Changes to a minibinder against OHCU decarboxylase

The site posed the problem of covering a small nonpolar patch on a strongly acidic surface. A tryptophan, a valine and an alanine lay on helices among glutamates and aspartates, so a binder had to fit against the patch while accommodating the charges around it. The target was 2-oxo-4-hydroxy-4-carboxy-5-ureidoimidazoline (OHCU) decarboxylase from Alphaproteobacteria, and the binder was a helical protein of 89 residues. All structures and changes in binding came from a computational model, and none was measured.

Target sequence: MSEADFVATYGGVYEHSPWVAEVVAAEGLSAADEEPSHLAPRMARVVDDSGRDAQLELLRLHPELVGRLKVGEALTEASKGEQASARLDQCTPEQLARFQALNEAYNARFGFPFIVAVTGMTREDVLAAFERRVGNAPEEEFATALAQVHRIARIRLDSLAARR

Starting binder: SELERDMRVARKILRRLREGNPQSTAQAAGAVFHRIARRHLGPEVAEVFLSPFRRILRELSSPRASPEEIRRFARRLEELLELARERAR

Predicted complex (target, then binder):
Amino acid sequence: MSEADFVATYGGVYEHSPWVAEVVAAEGLSAADEEPSHLAPRMARVVDDSGRDAQLELLRLHPELVGRLKVGEALTEASKGEQASARLDQCTPEQLARFQALNEAYNARFGFPFIVAVTGMTREDVLAAFERRVGNAPEEEFATALAQVHRIARIRLDSLAARR
Amino acid sequence: SELERDMRVARKILRRLREGNPQSTAQAAGAVFHRIARRHLGPEVAEVFLSPFRRILRELSSPRASPEEIRRFARRLEELLELARERAR
């Protein structure tokens, strides 16, 4: 696979951040990189070594869960599928109001949206995680959010491999 | 060596910047710049080296990076690579 084809295929694994795939491609590619278990750690290391500014920008590019107007317009197809698979589009009015309040408080405190890999979680699980994490120390929450970005990236890699 | 591999990655990305500078390639260059400074200069020296360039690194992460900013960054990356080589001796 050419470097250009690699970036075209994997550039969306990190939300709006094809530079991650570009660095991996520049490091060199092999057939092993078609396996999510091999490729995911390579991509994660690129992000982990990229510095605070690049990491913060990566976090800020993620969509809000159950976001107000931005959910339907700003989401990539991957993000839409992920939120729909967790049935976040089926919130009760009370749940929706709670998500909106948490999104506002979280963004005000940390300066990036709440990020969680929703695969396998109920809406109640997601709310409970949100309520717990909004109270975290800023450095702890930055590290936790970045770990969730890596988990979302792995889920996306697994999905790409399953479609082949 | 790890330094030689990182230098080859950096030079490949620099070549792409010079041929055409899509915003994502500038972001990749900034990430590699940071990685080389941290890996090969140590965290304390890396911070002293990175501090004067922090604004440029943020601009490389945005869509408004100009061709002149990218050229300035390329010159700074070459300086980083030379410093890293000297310290490895």

Binder helix 1 lay against target V23, A26, E27 and E3. Helix 2 ran across target W19 and reached D49, S50 and G51, while helix 3 made a salt bridge to target D53. Each mutant was made from, and compared with, the best design so far, called the template. Changes always refer to binder residues.

1. Q27K replaced a glutamine on helix 2 that rested against target W19. Computed binding went up, and the mutant became the template. The lysine kept the W19 contact and added a salt bridge to target E57, although binder T25 lost its backbone hydrogen bond to target E22. Lysine probably suited the position because its methylene groups could lie on the indole ring while its amine reached the carboxylate.

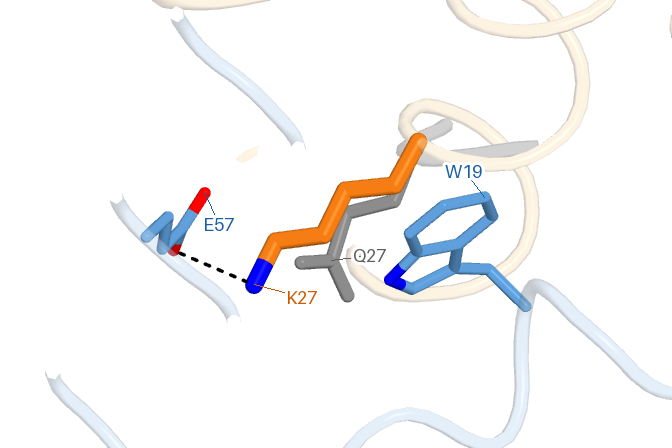
Q27K beside target W19 and E57, with the old side chain in gray, the new one in orange and target residues in blue. Each close-up shows one of several predicted models, with close polar atoms joined by dashes; only those that persist from model to model count as bonds in the text.

2. K12Y changed a helix 1 lysine that paired with target E3 and leaned on A26. It was predicted to destabilize the complex severely, and K12 stayed. The mutant could not be placed on the target with confidence, so its contacts were unknown. Loss of the positive charge, a poor fit for the rigid ring, or both could have been responsible.

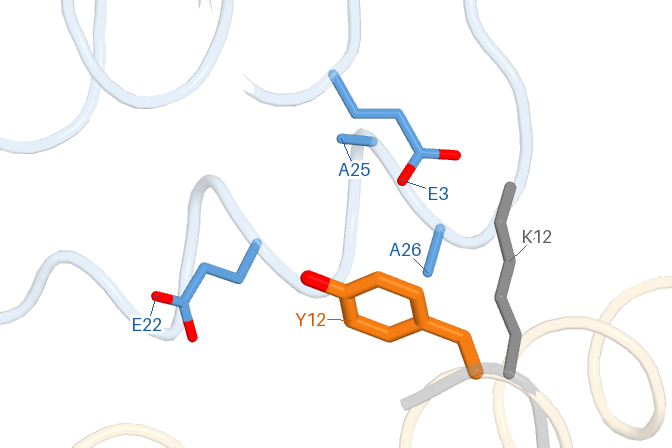
K12Y with target E3, E22, A25 and A26.

3. R16V and A31G were made together. On helix 1, R16 had formed a salt bridge with target E3; on helix 2, A31 had sat against target W19 and S50. Computed binding fell sharply, and neither change was kept. Both new residues lacked steady contact with the target, and binder I13 and T25 lost their contacts with target V23 and E22, respectively. Glycine removes a packing methyl group and favors a helix less than alanine does, but its effect could not be separated from that of the valine.

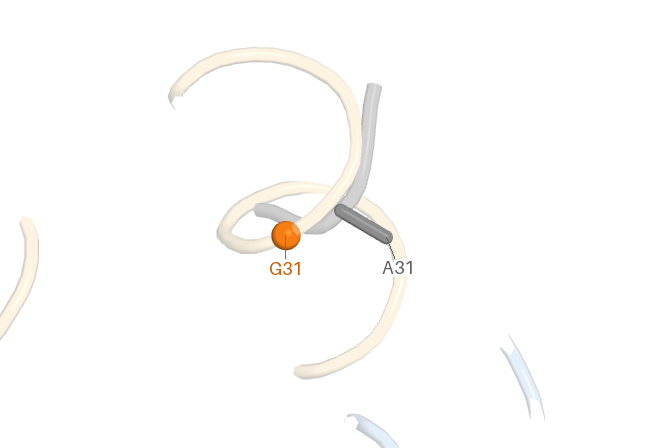
A31G, with the old binder laid onto the new pose and no target residue close enough to be drawn.

4. T25R replaced a helix 2 threonine hydrogen-bonded to target E22, and R87H replaced a helix 4 arginine with no steady target contact. Predicted binding was about the same, so the template was retained. R25 only grazed E22, and H87 stayed out of the interface. The threonine's hydrogen bond appeared dispensable, and placing an arginine near an acid was not enough to produce a salt bridge.

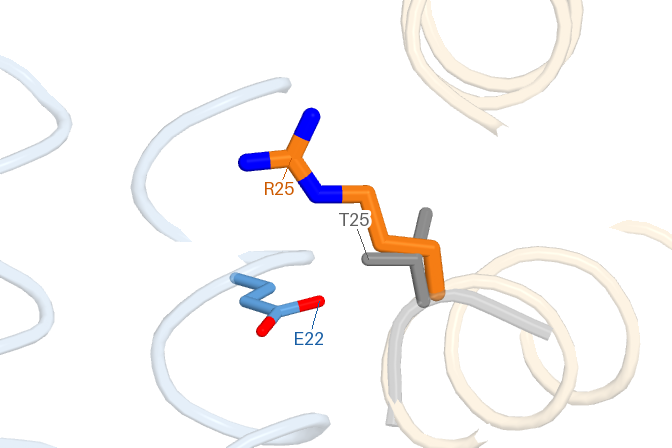
T25R next to target E22.

5. R16E reversed the charge of a residue paired with target E3, while K27R exchanged the lysine that touched target W19 and E57. Together they were expected neither to help nor to hurt, and they were not carried forward. R27 lay against W19 and E57 and preserved the salt bridge, whereas E16 sat close to the like charge of E3. Unless the changes offset each other, arginine was a fair substitute at position 27 and the bridge from position 16 mattered little. That made A31G the stronger suspect in mutant 3.

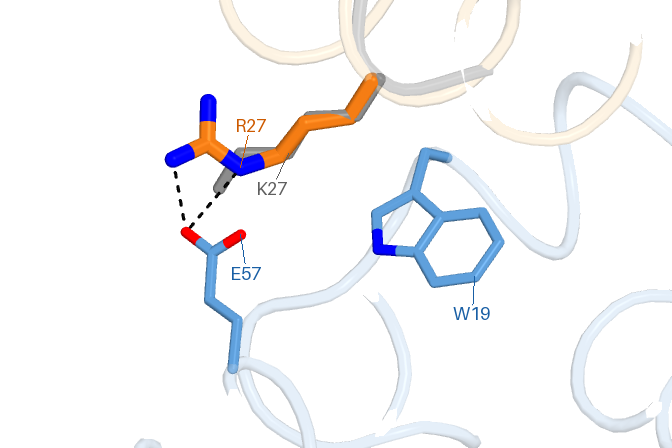
K27R with target W19 and E57.

6. A28K lengthened a helix 2 alanine that sat directly against target W19. This was expected to hurt binding badly, and the alanine was kept. No reliable bound arrangement emerged. The helix probably approached the target too closely here to admit a long charged side chain, however acidic the surroundings.

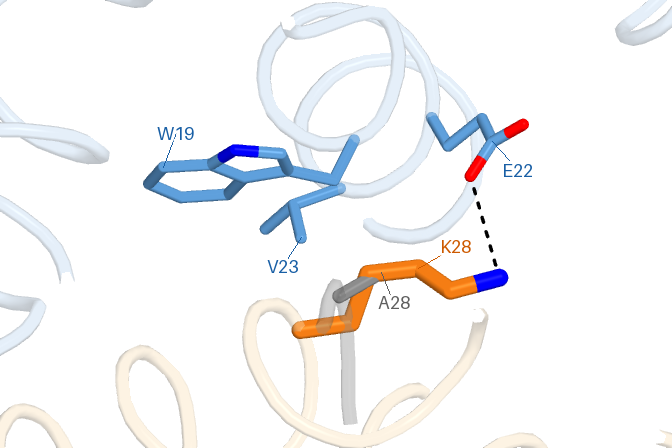
A28K among target W19, E22 and V23.

7. V9T put a hydroxyl in place of a methyl on the helix 1 valine that touched target A26 and E27. Computed binding hardly moved, and the template stood. T9 made the same contacts, and elsewhere binder H34 gained a hydrogen bond to the backbone of target D49. Threonine has nearly the shape of valine, which likely explained why the added polarity was tolerated.

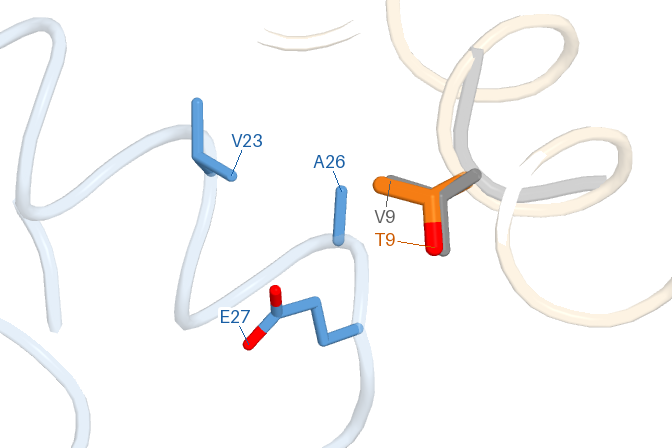
V9T with target V23, A26 and E27.

8. K27H and R35F replaced two basic residues on helix 2. K27 had touched target W19 and paired with E57, while R35 had paired with target E27 and lain against D49. The combination was predicted to destabilize the complex greatly and was dropped. H27 still touched W19 and F35 still touched D49, but both salt bridges were gone, as was the contact of binder I13 with target V23. Lost charge pairing or the bulk of the phenyl ring could have explained the result, and neither change could be blamed alone.

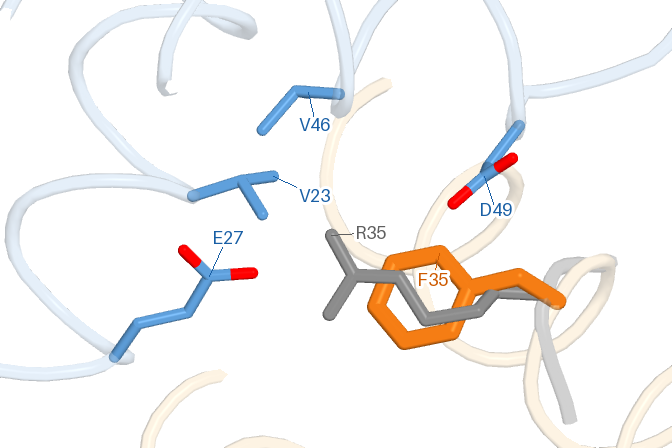
R35F with target V23, E27, V46 and D49.

9. R39I replaced a helix 2 arginine that formed a salt bridge with target D49. Computed binding stayed roughly level, and R39 remained in the template. The isoleucine made no steady target contact. Binder H34 gained a hydrogen bond to the backbone of target D49, and binder R35 came near the like charge of target R45. The lost bridge may have been worth little, as is common for ion pairs exposed to water.

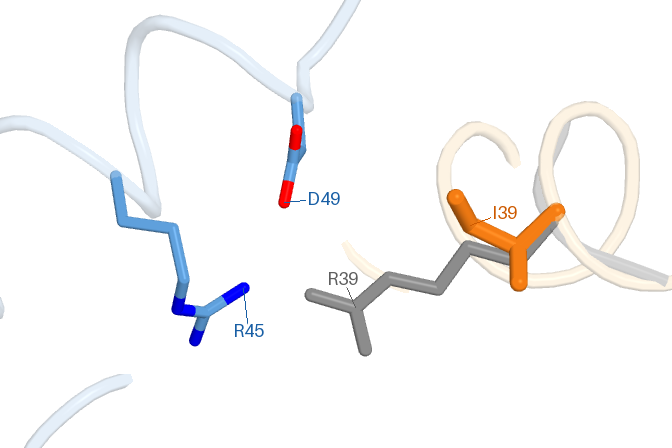
R39I near target R45 and D49.

10. R35W changed only the arginine that paired with target E27 and lay against D49. Computed binding went down steeply, and the change was discarded. The tryptophan still touched D49 but could not form the salt bridge. Position 35 alone could therefore account for a large predicted loss, although the missing charge and the added ring were still confounded.

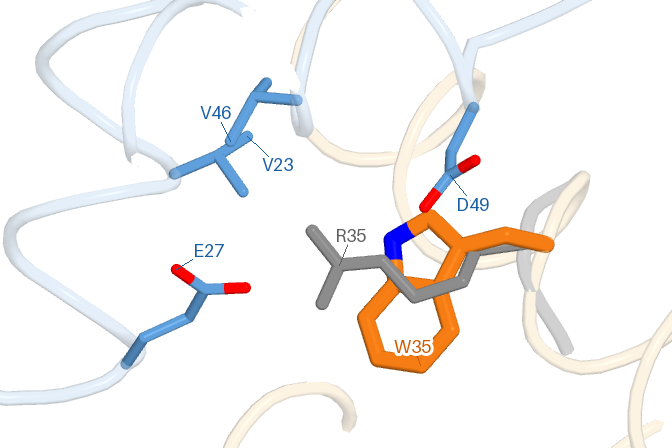
R35W with target V23, E27, V46 and D49.

11. A31G was combined with R39K. The alanine had packed against target W19 and S50, and the arginine had paired with target D49. The pair was expected to hurt considerably, so the template was unchanged. The model found no trustworthy placement for this binder. Because lysine kept the charge and position 39 had tolerated isoleucine, the glycine was the likelier cause, consistent with mutant 3, although it was never tested alone.

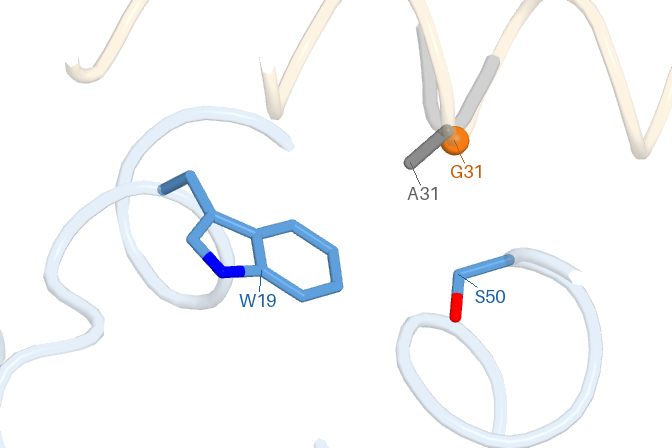
A31G with target W19 and S50.

12. V9Y and R35F placed aromatic rings on helices 1 and 2. V9 had touched target A26 and E27, and R35 had touched target E27 and D49. A large drop in computed binding followed, and both changes were set aside. The bound position was too uncertain for contacts to be assigned. The result matched those of the other aromatics at position 35, so it said little about tyrosine at position 9.

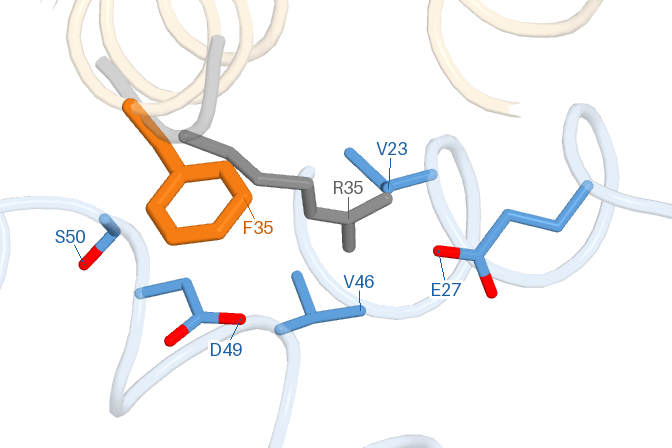
R35F, with the mutant laid onto the earlier design's pose beside target V23, E27, V46, D49 and S50.

13. P22V on helix 2 and F73A on helix 4 changed residues that had no steady contact with the target. The pair was predicted to stabilize the complex, and this mutant became the template, retaining K27. Neither new residue contacted the target steadily, so direct contacts did not explain the gain. Replacing proline may have altered the start of helix 2, or removing the phenyl ring may have let the helices settle differently. In this design, binder K12 and S24 hydrogen-bonded to the backbone of target A26 and W19, respectively, and binder R38 paired with target D49.

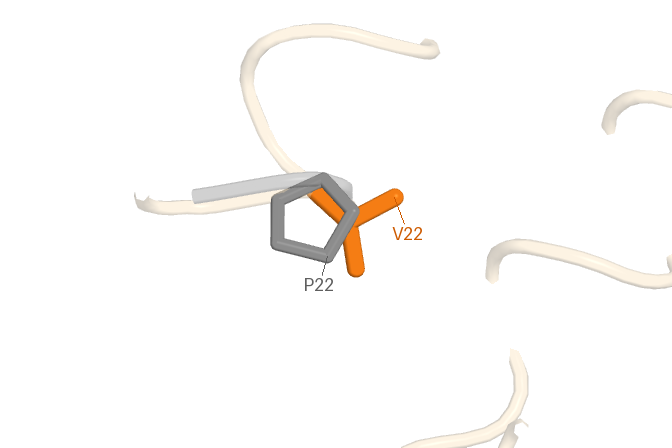
P22V, with no target residue close enough to be drawn.

14. A28F enlarged the alanine against target W19, and R38Y replaced the helix 2 arginine paired with target D49. Computed binding went far down, and neither was adopted. F28 touched target E22, V23 and A26 instead of W19, while Y38 had no steady partner. Binder I13 lost its contacts with target V23 and A26, and binder S24 lost its hydrogen bond to the W19 backbone. The ring seemed to have displaced I13, which, with mutant 6, suggested little room at position 28, though R38Y may have contributed.

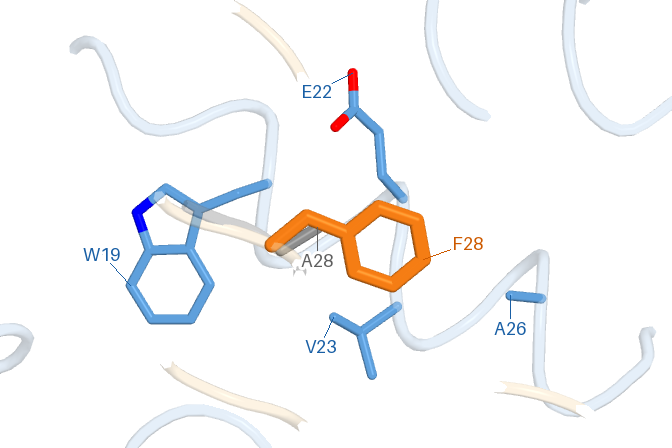
A28F with target W19, E22, V23 and A26.

15. R39E reversed the charge of an arginine that paired with target D49 but also lay near target R45. No appreciable change in binding was predicted, and the template was kept. E39 sat near the like charge of D49, while binder R35 gained a salt bridge to D49 and moved near R45. With both signs of charge nearby and a neighbor able to take over the pairing, position 39 appeared to have little preference, as isoleucine had also suggested.

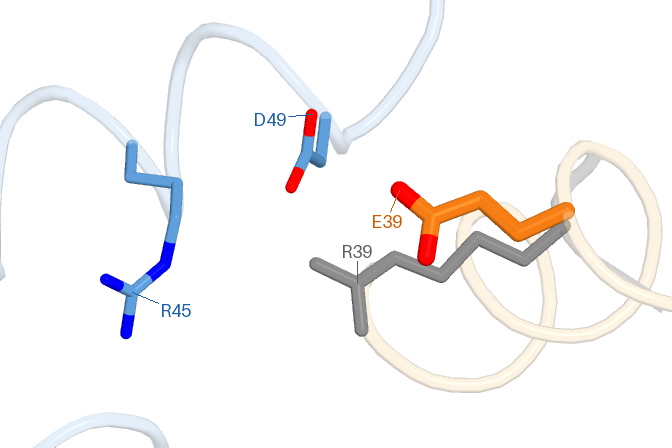
R39E near target R45 and D49.

16. V9A and K12E both changed helix 1. V9 had touched target A26 and E27; K12 had paired with target E3, leaned on A26 and hydrogen-bonded to its backbone. They were expected to hurt binding and were not kept. A9 retained the valine's partners. E12 still touched A26, but it lost the hydrogen bond and brought a negative charge close to E3. Together with K12Y, this suggested that the lysine's amine mattered, although the smaller side chain at position 9 could have shared the cost.

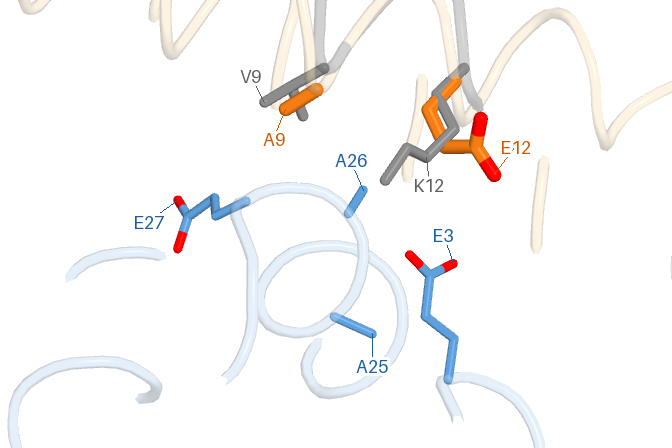
K12E and V9A with target E3, A25, A26 and E27.

17. R54Q neutralized a helix 3 arginine that only brushed target D53. The computed effect was negligible, and the template stayed. The glutamine had no steady target contact. So marginal an interaction had probably offered little to lose.

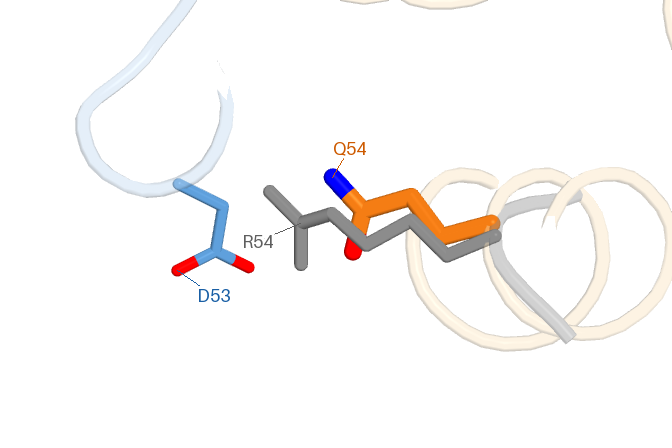
R54Q near target D53.

18. R35N shortened and neutralized the arginine that paired with target E27 and lay against D49. Computed binding was essentially unchanged, and R35 was retained. The asparagine made only glancing contact with D49 and no bridge to E27, and binder R39 also lost its bridge to D49. The charge at position 35 thus appeared dispensable, at least in this template. The losses with phenylalanine and tryptophan more likely came from putting bulky rings among the target's carboxylates.

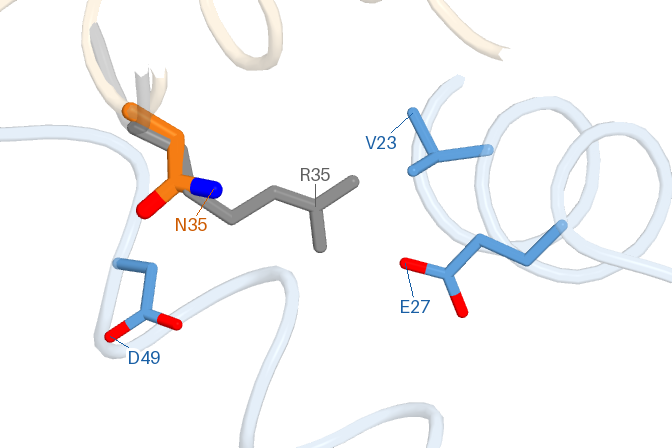
R35N with target V23, E27 and D49.

The best design overall was mutant 13, carrying P22V, Q27K and F73A. Its interface was modelled with confidence, and its predicted binding was better than that of the starting design.

Final binder: SELERDMRVARKILRRLREGNVQSTAKAAGAVFHRIARRHLGPEVAEVFLSPFRRILRELSSPRASPEEIRRAARRLEELLELARERAR

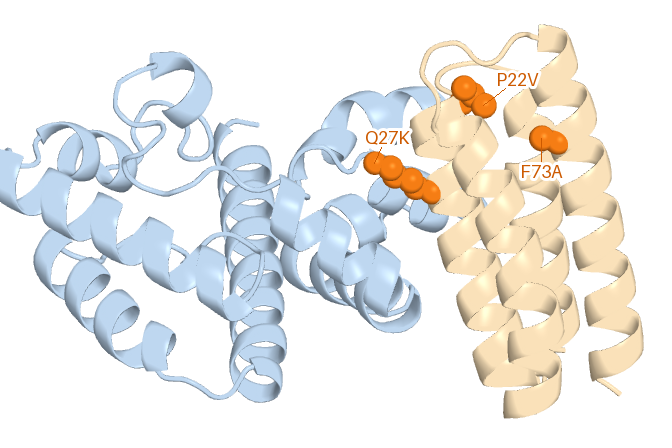
The whole final complex, with the target in pale blue, the binder in pale orange and side chains that differ from the start as orange spheres.

The predictions favored a close fit of helix 2 over target W19, with alanine at binder positions 28 and 31. Mutants with larger residues at 28 or glycine at 31 all fared much worse, although only A28K was tested alone. Binder I13 and V32 covered target V23 but were never varied, and position 9 accepted either valine or threonine against target A26 and E27. Away from the interface, V22 and A73 were favored as a pair.

Positive charge was favored at particular places: lysine, or probably arginine, at binder position 27, lying on target W19 and reaching E57, and lysine at position 12, between target E3 and A26. Arginine appeared replaceable at binder positions 16, 35, 39 and 54, so a modelled salt bridge was not in itself evidence of importance. The predictions argued chiefly against crowding or hollowing out the contact with target W19, and against aromatic rings at binder positions 12 and 35.